# Designing a Nanobody Binder for a RidA Family Protein

The target is a RidA family protein from the bacterium *Helcobacillus massiliensis*; the stretch used here may be one domain of it. RidA proteins are best known for clearing reactive enamine and imine intermediates from metabolism. The binder is a nanobody, a single antibody domain that reaches its target mainly through three loops, CDR1 to CDR3.

All structures and binding outcomes here are computed, not measured; they are plausible, but they remain predictions.

Target sequence: MNRRTPRPVGPCAQPAQYSGGTMPDGIAAQTKQTLKNVEAILAEAGCTLDDALKVTVHLADLDDFAGFDAAYAPFFTEPRSVRTTVGSALLGGILVEIDVIARRRD

Starting binder sequence: QVQLQESGGGLVQAGGSLRLSCAASGSIFRIFASGWYRQAPGKQRELLASILDNGKIYYADSVKDRFTISRDNAKNTVYLQINSLKPEDTAVYYCNSVFFIGPRSAEDYWGQGTQVTVSS

Here is the predicted structure of the unmutated complex.
């Protein structure tokens, strides 16, 4: 990619999977809470999840993919090939971590 | 790279059935997961069914017992049999395939979608 192409003034911050409080039970609940946390952080920068340039998903157990994705899909309005899913060892009972880099909109 | 093409959509009366197909072409190896989604105008995208490489299958409660996902590895094709269709099933249906790009990582690929319209 040529970096001379106009792009947003800095990418939106990529949030951690949580912002405190009790972690919900189960993959669907954790996914929803993680994405709500990401939405809130993106909104402070004027962005939404549909501004995502890259999404990296870490799952503690890849067998949770369908349950994760059922909770994930409604948060996005269009299909896109911007997601990489990785099986990863995660700390302390965490089932999912989602990192987003988003384009800033004016 | 991978290309996915849906087919089998169309107009059908309520109570009818369709079989949707998703044919993959290009560098089609090491599938981690395949799935079917739908999106109606003004609605959020919904995962309907998914099948993992280990054979685990998921169905959304809204379509459980009416829809069946299957895969033919020899044809690199994923199917969704959609039975007992209702007007609320009207949507664009998308297939998705998630391919390994490493031993523990995978990336999504999407088809362009096929319209299903269920008349009363």
């Amino acid at each position: 990619m040529n970096r001379r192409t106009p792009r947003p003034v800095g990418p939106c911050a990529q949030p951690a999977q949580y912002s405190g409080g009790t972690m919900p039970d189960g993959i669907a609940a954790q996914t929803k809470q993680t994405l709500k946390n990401v939405e809130a952080i993106l909104a402070e920068a004027g962005c939404t999840l549909d501004d995502a340039l890259k999404v990296t998903v870490h799952l503690a157990d890849l067998d949770d993919f369908a349950g994760f994705d059922a909770a994930y899909a409604p948060f996005f309005t269009e299909p896109r090939s911007v997601r990489t899913t990785v099986g990863s060892a995660l700390l302390g009972g965490i089932l999912v971590e989602i990192d987003v880099i988003a384009r800033r909109r004016d | 790279q991978v290309q996915l093409q849906e087919s089998g959509g169309g107009l059908v009366q309520a109570g009818g059935s369709l079989r949707l197909s998703c044919a993959a072409s290009g560098s089609i190896f090491r599938i981690f997961a395949s799935g079917w989604y739908r999106q109606a105008p003004g609605k959020q995208r919904e995962l309907l069914a998914s099948i993992l490489d280990n054979g685990k299958i998921y169905y959304a409660d809204s379509v459980k017992d009416r829809f069946t996902i299957s895969r033919d590895n020899a044809k690199n094709t994923v199917y969704l049999q959609i039975n007992s269709l209702k007007p609320e099933d009207t949507a664009v249906y998308y297939c998705n395939s998630v391919f390994f790009i490493g031993p523990r990582s995978a990336e999504d690929y999407w088809g362009q979608g096929t319209q299903v319209t269920v008349s009363s």

Residues are numbered sequentially along each chain, not by an antibody scheme.

The target site has two halves. One is a helical face with greasy residues (Leu62, Phe65, Ala66, Ala70, Ala73) and two acids, Asp63 and Asp69. The other is a strand running from Arg83 to Gly87, with loop residues 76 to 81 close by. In the starting model, CDR1 and CDR2 of the binder cover the helices, while CDR3 lies along the strand. Binder framework residues, including Tyr37, Leu47 and Trp110, fill in around them.

Each mutant below is compared with the working design, meaning the best one so far.

## 1. Y58E in CDR2

**Problem:** Is the Y58E mutant predicted to be a stronger or weaker binder than the working design?

**Solution:** Weaker, by prediction. In the working design, Tyr58 of the binder rests against Ala66 and Ala70 on the target's helical face. The model gives no dependable placement for Glu58, so its new contacts cannot be read. A likely reason for the decline is that a charged side chain is a poor match for two alanines. Tyr58 stays.

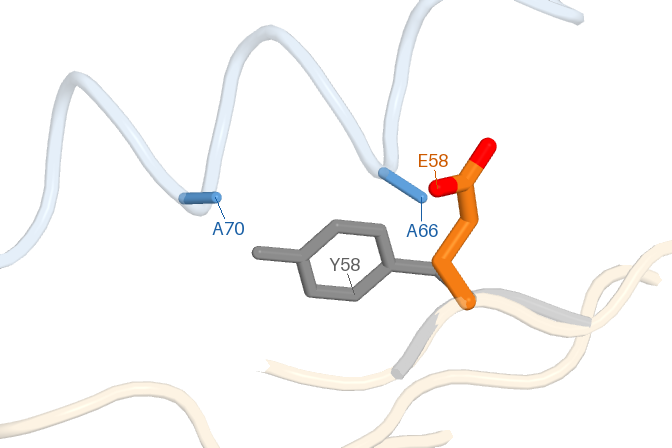
Y58E in close-up, with the old side chain gray, the new one orange, and target residues Ala66 and Ala70 blue. The close-ups each come from a single predicted structure, whose polar contacts are dashed; the text counts only contacts that most of the models share.

## 2. A33Y in CDR1

**Problem:** Is A33Y an upgrade over the working design for predicted binding?

**Solution:** Yes, it's a predicted upgrade. The binder's Ala33 touches only Phe65 of the target; Tyr33 reaches both Phe65 and Ala66. Nearby, binder Leu47 trades Asp69 for Ala66, and Tyr58 lets go of Ala70. The larger aromatic side chain probably helps by covering more of the greasy surface. The mutation is carried forward, so the working design now has Tyr33.

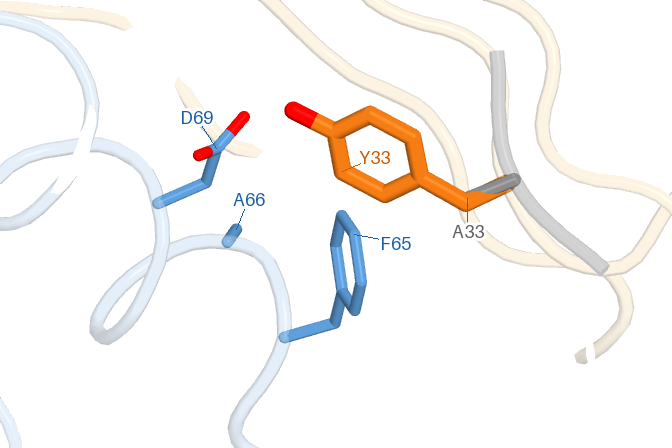
A33Y in close-up, with target residues Phe65, Ala66 and Asp69.

## 3. Y33T in CDR1

**Problem:** Tell me if Y33T compromises predicted binding.

**Solution:** Yes, predicted binding is badly compromised. Thr33 still meets the target's Phe65 but loses Ala66. Binder Leu47 shifts as well, from Ala66 back to Asp69. Threonine is small and has no ring, which plausibly leaves this greasy patch poorly covered. The working design keeps Tyr33.

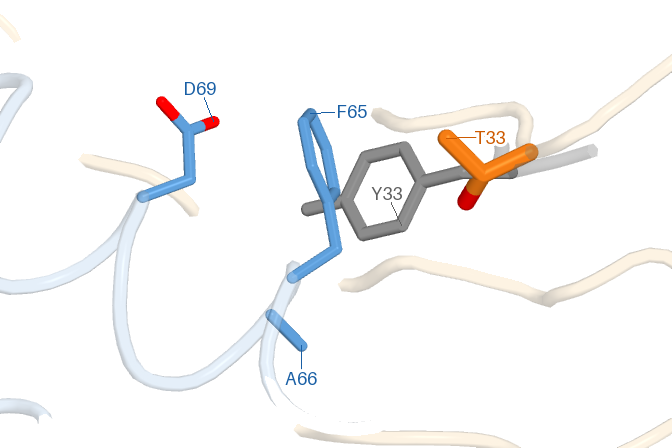
Y33T in close-up, with target residues Phe65, Ala66 and Asp69.

## 4. L52M in CDR2

**Problem:** Describe the predicted binding consequence of the L52M mutant.

**Solution:** Decline, by prediction. Leu52 of the binder sits against Asp63 of the target, and Met52 does the same. The differences lie around it: Tyr33 gains a hydrogen bond to Asp69, while Leu47 and Tyr58 both lose their contact with Ala66. Losing that greasy contact may outweigh the new hydrogen bond, though the evidence is indirect. Leu52 stays.

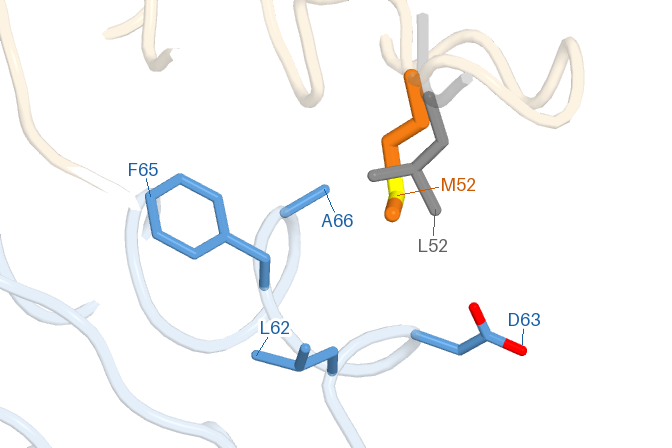
L52M in close-up, with target residues Leu62, Asp63, Phe65 and Ala66.

## 5. S105L in CDR3

**Problem:** Is the S105L mutant predicted to bind more strongly or more weakly than the working design?

**Solution:** Much more weakly, by prediction. Ser105 lies beside the target strand and makes only slight contact with Thr85 and Val86. Leu105 has no reliably modelled position, so the contacts do not explain the size of the drop. One possibility is that a bulkier, greasy side chain disturbs the loop here. Ser105 stays.

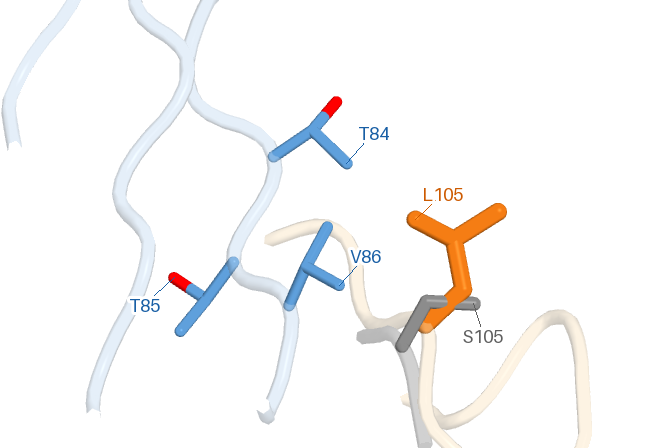
S105L in close-up, with target residues Thr84, Thr85 and Val86.

## 6. Y33H in CDR1

**Problem:** Is Y33H an upgrade over the working design for predicted binding?

**Solution:** No, it's a predicted downgrade. His33 keeps the contact with the target's Phe65 but gives up Ala66, while binder Leu47 picks up Asp69. Histidine is aromatic, yet its ring is smaller and more polar than tyrosine's, which probably suits this greasy patch less well. Tyr33 remains.

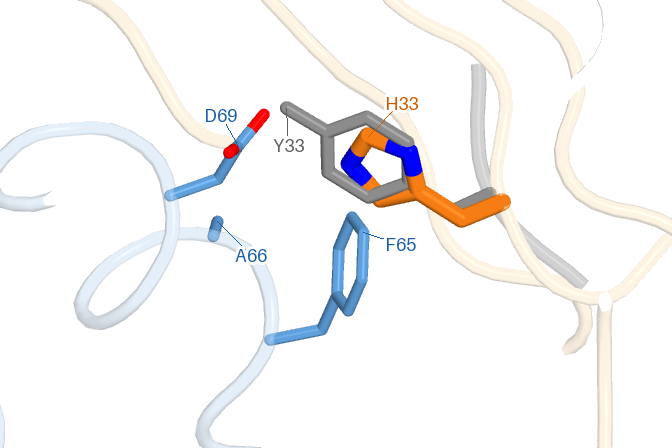
Y33H in close-up, with target residues Phe65, Ala66 and Asp69.

## 7. Y33I, N54T and R104L in CDR1, CDR2 and CDR3

**Problem:** Tell me if Y33I, N54T and R104L together compromise predicted binding.

**Solution:** Yes, predicted binding is severely compromised. In the working design, Tyr33 covers Phe65 and Ala66, Asn54 hydrogen-bonds to Asp63, and Arg104 hydrogen-bonds to Gly87 through both its backbone and its side chain. None of the three replacements is placed with confidence. Leucine and isoleucine cannot form side-chain hydrogen bonds, so losing Arg104's may contribute, but the three mutations arrive together and the blame cannot be divided. None is kept.

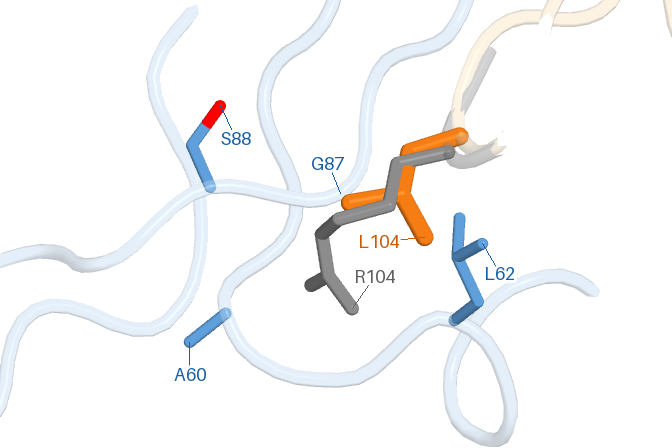
R104L in close-up, with target residues Ala60, Leu62, Gly87 and Ser88.

## 8. A106R in CDR3

**Problem:** Describe the predicted binding consequence of the A106R mutant.

**Solution:** Decline, and a large one by prediction. Ala106 pairs with Thr85 of the target strand, backbone to backbone. The mutant has no trustworthy pose at this position, so whether that pairing survives is unknown. A long, charged side chain may simply be too bulky where the two chains run so close. Ala106 stays.

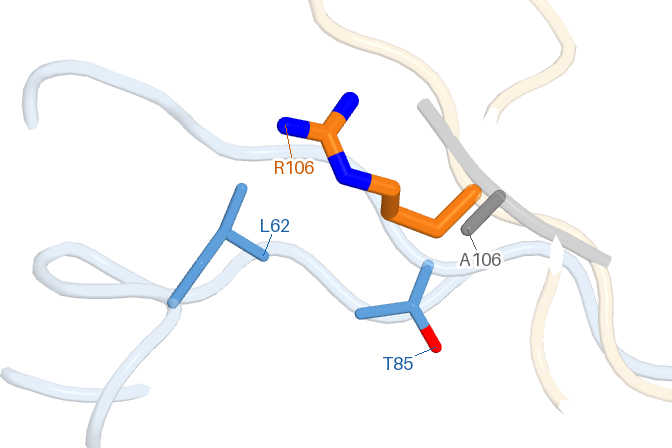
A106R in close-up, with target residues Leu62 and Thr85.

## 9. D108N in CDR3

**Problem:** Is the D108N mutant predicted to be a stronger or weaker binder than the working design?

**Solution:** Far weaker, by prediction. Asp108 of the binder touches Arg83 of the target and forms a salt bridge with it. Asparagine is close to aspartate in size but carries no charge, so it cannot form that salt bridge. This probably accounts for at least part of the loss, although the position of Asn108 is itself uncertain. Asp108 stays.

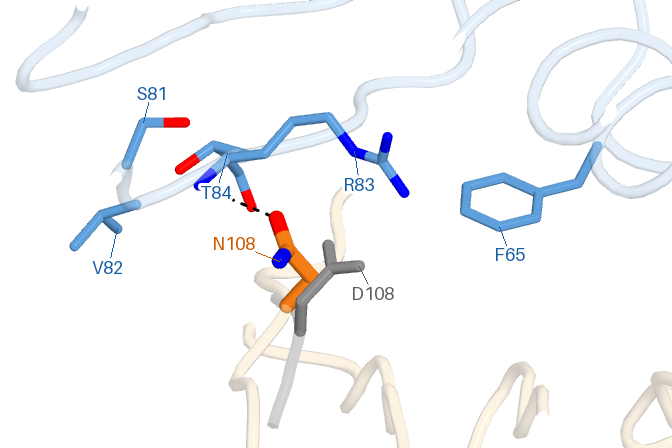
D108N in close-up, with target residues Phe65, Ser81, Val82, Arg83 and Thr84.

## 10. Y33W in CDR1

**Problem:** Is Y33W an upgrade over the working design for predicted binding?

**Solution:** No, it's a steep predicted downgrade. Tyr33 already covers the target's Phe65 and Ala66. Trp33 is aromatic too, but the model cannot place it dependably. Its larger double ring may be more than the space allows. Tyr33 holds its position.

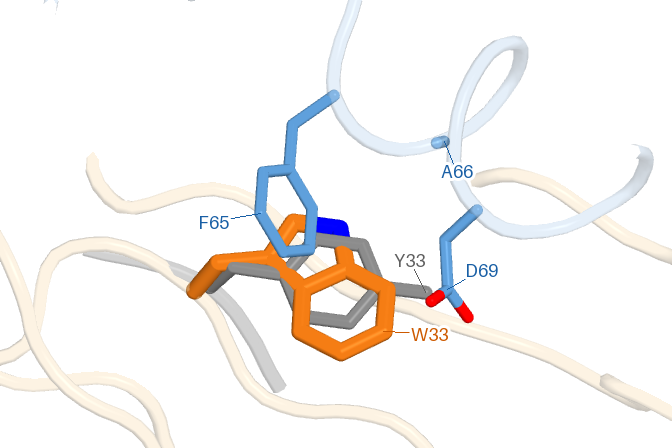
Y33W in close-up, with target residues Phe65, Ala66 and Asp69.

## 11. Y33F, Y58S and N96Q in CDR1, CDR2 and CDR3

**Problem:** Tell me if Y33F, Y58S and N96Q together compromise predicted binding.

**Solution:** No, predicted binding is intact, about level with the working design. Phe33 keeps both of Tyr33's contacts, Phe65 and Ala66. Ser58 loses Tyr58's hold on Ala66, while Gln96 gains a hydrogen bond to Asp69, which Asn96 hardly meets. That gain may offset the loss, but the combination cannot prove it. With no predicted improvement, the working design is unchanged.

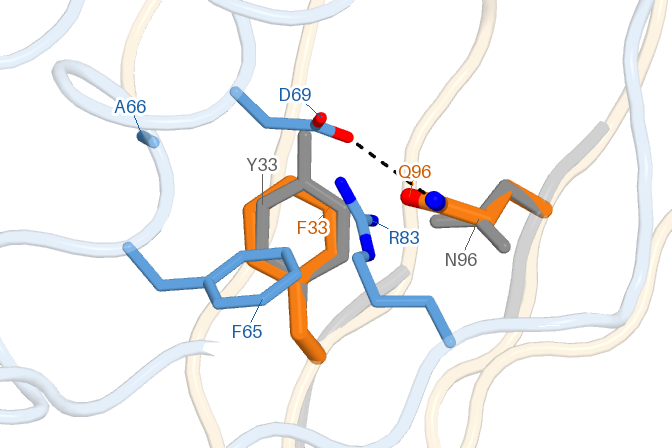
Y33F and N96Q in close-up, with target residues Phe65, Ala66, Asp69 and Arg83.

## 12. D108E in CDR3

**Problem:** Describe the predicted binding consequence of the D108E mutant.

**Solution:** Decline, again a large one by prediction. Glutamate keeps the negative charge that Asp108 offers to the target's Arg83, but its side chain is longer, and the model finds no dependable position for it. The extra length probably fits badly here, so charge alone does not appear to be enough. Asp108 stays.

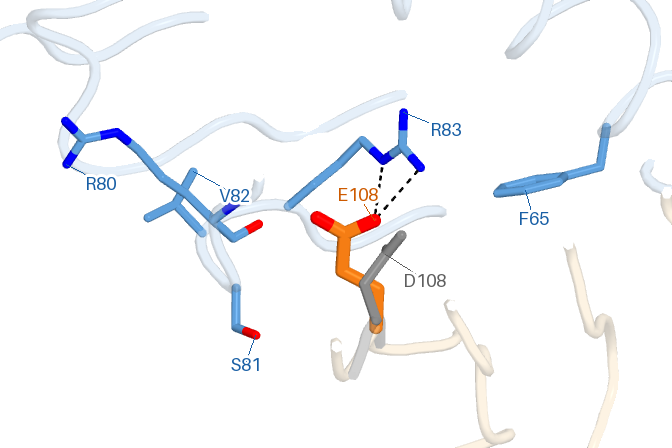
D108E in close-up, with target residues Phe65, Arg80, Ser81, Val82 and Arg83.

## 13. F29D, S105E and E107D in CDR1 and CDR3

**Problem:** Is the mutant carrying F29D, S105E and E107D predicted to be a stronger or weaker binder than the working design?

**Solution:** Stronger, by prediction. Position 29 has no steady target contact before or after. Glu105 settles against Val86, which Ser105 only grazes. Asp107 keeps Glu107's hydrogen bond to Thr84 but loses the closer contact with it. The firmer contact at 105 may help, but the three mutations are not separated, so none earns the credit alone. All three are carried forward.

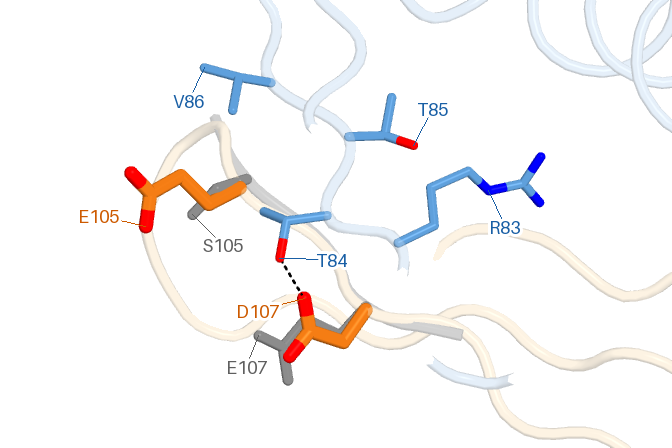
S105E and E107D in close-up, with target residues Arg83, Thr84, Thr85 and Val86.

## 14. V98A in CDR3

**Problem:** Is V98A an upgrade over the working design for predicted binding?

**Solution:** Yes, it's a predicted upgrade, even though a contact disappears. Val98 touches the target's Phe65, and Ala98 has no steady contact. Elsewhere, Asp108 gains a backbone-to-backbone hydrogen bond with Arg83, and the backbone of Trp110 gains one to Ser81. The smaller side chain perhaps lets CDR3 settle better against the target. Ala98 joins the working design.

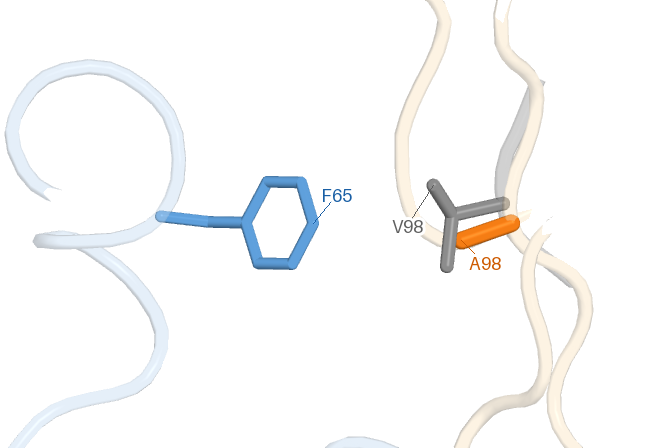
V98A in close-up, with target residue Phe65.

## 15. Y33R, S50A and D108Y in CDR1, CDR2 and CDR3

**Problem:** Tell me if Y33R, S50A and D108Y together compromise predicted binding.

**Solution:** Yes, predicted binding is heavily compromised, and the binder adopts a different pose. Arg33 forms a salt bridge with Asp69 and touches Ala70, leaving Phe65 and Ala66. Position 50 makes only slight contact either way. Tyr108 abandons Arg83 for Asp69 and Ala73. The lost Arg83 salt bridge is a likely factor, but the mutations cannot be judged separately. None is kept.

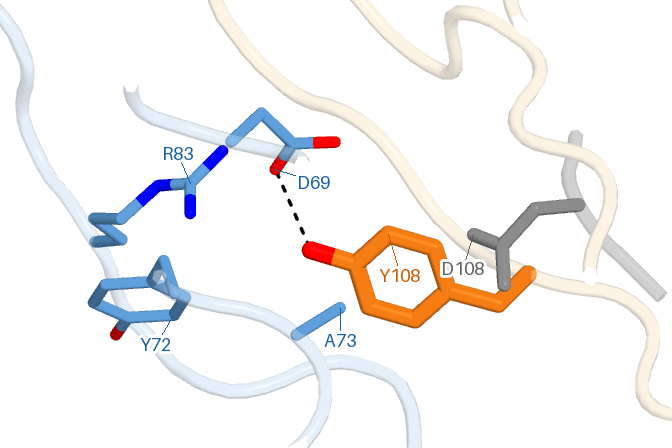
D108Y in close-up, with the old binder laid onto the new pose and target residues Asp69, Tyr72, Ala73 and Arg83.

## 16. D108S in CDR3

**Problem:** Describe the predicted binding consequence of the D108S mutant.

**Solution:** Decline, by prediction. Ser108 keeps the backbone pairing with Arg83 and adds a hydrogen bond to it, but serine has no charge, so the salt bridge is gone. Binder Tyr94 also loses Pro79, and Trp110 loses both Arg80 and Ser81. A neutral side chain is probably a weaker partner for the target's arginine. Asp108 stays.

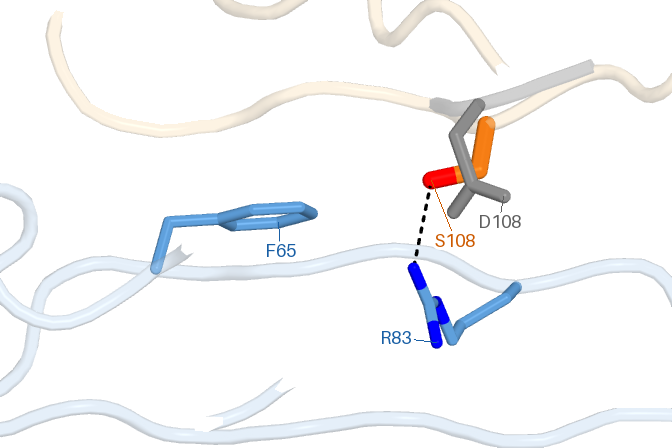
D108S in close-up, with target residues Phe65 and Arg83.

## The final design

The best design overall is the one reached with V98A. It differs from the start by F29D, A33Y, V98A, S105E and E107D, and is predicted to bind far more strongly.

Final binder sequence: QVQLQESGGGLVQAGGSLRLSCAASGSIDRIFYSGWYRQAPGKQRELLASILDNGKIYYADSVKDRFTISRDNAKNTVYLQINSLKPEDTAVYYCNSAFFIGPREADDYWGQGTQVTVSS

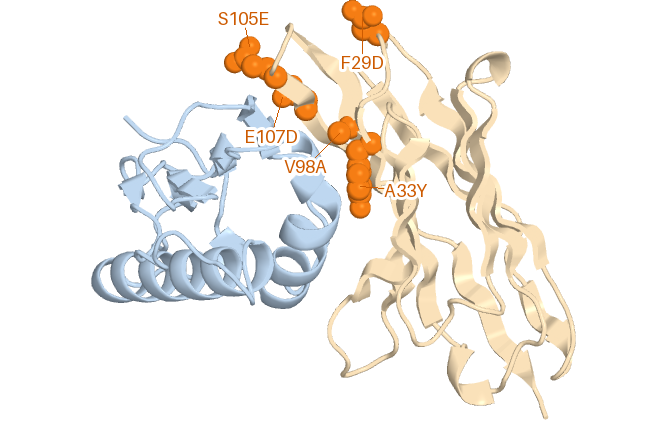
The whole final complex, with the target pale blue, the binder pale orange, and the side chains that differ from the start as orange spheres.

## What this target wants from a binder

The predictions favor a binder that covers the helical face with greasy and aromatic side chains and lines CDR3 up along the strand.

At position 33, facing Phe65 and Ala66, they favor a single six-membered aromatic ring. Tyrosine beats alanine, threonine, histidine and tryptophan, and phenylalanine looks tolerable, though it was seen only alongside other mutations. Isoleucine and arginine appear only in losing combinations. At position 58, near Ala66, avoid glutamate; serine is tolerated in one combination. At position 52, beside Asp63, leucine is preferred to methionine.

Position 108 is the most demanding. Opposite Arg83, it wants a side chain that is both negative and short: asparagine and serine lack the charge, glutamate is too long, and tyrosine fails in company. Nearby, keep Ala106 small where the backbones pair, and avoid leucine at 105, where glutamate does well as part of a group. Arg104, with its hydrogen bonds to Gly87, is worth keeping, though it was never tested alone.

Finally, more contact is not always better. At position 98, the predictions favor small alanine over valine, even at the cost of touching Phe65.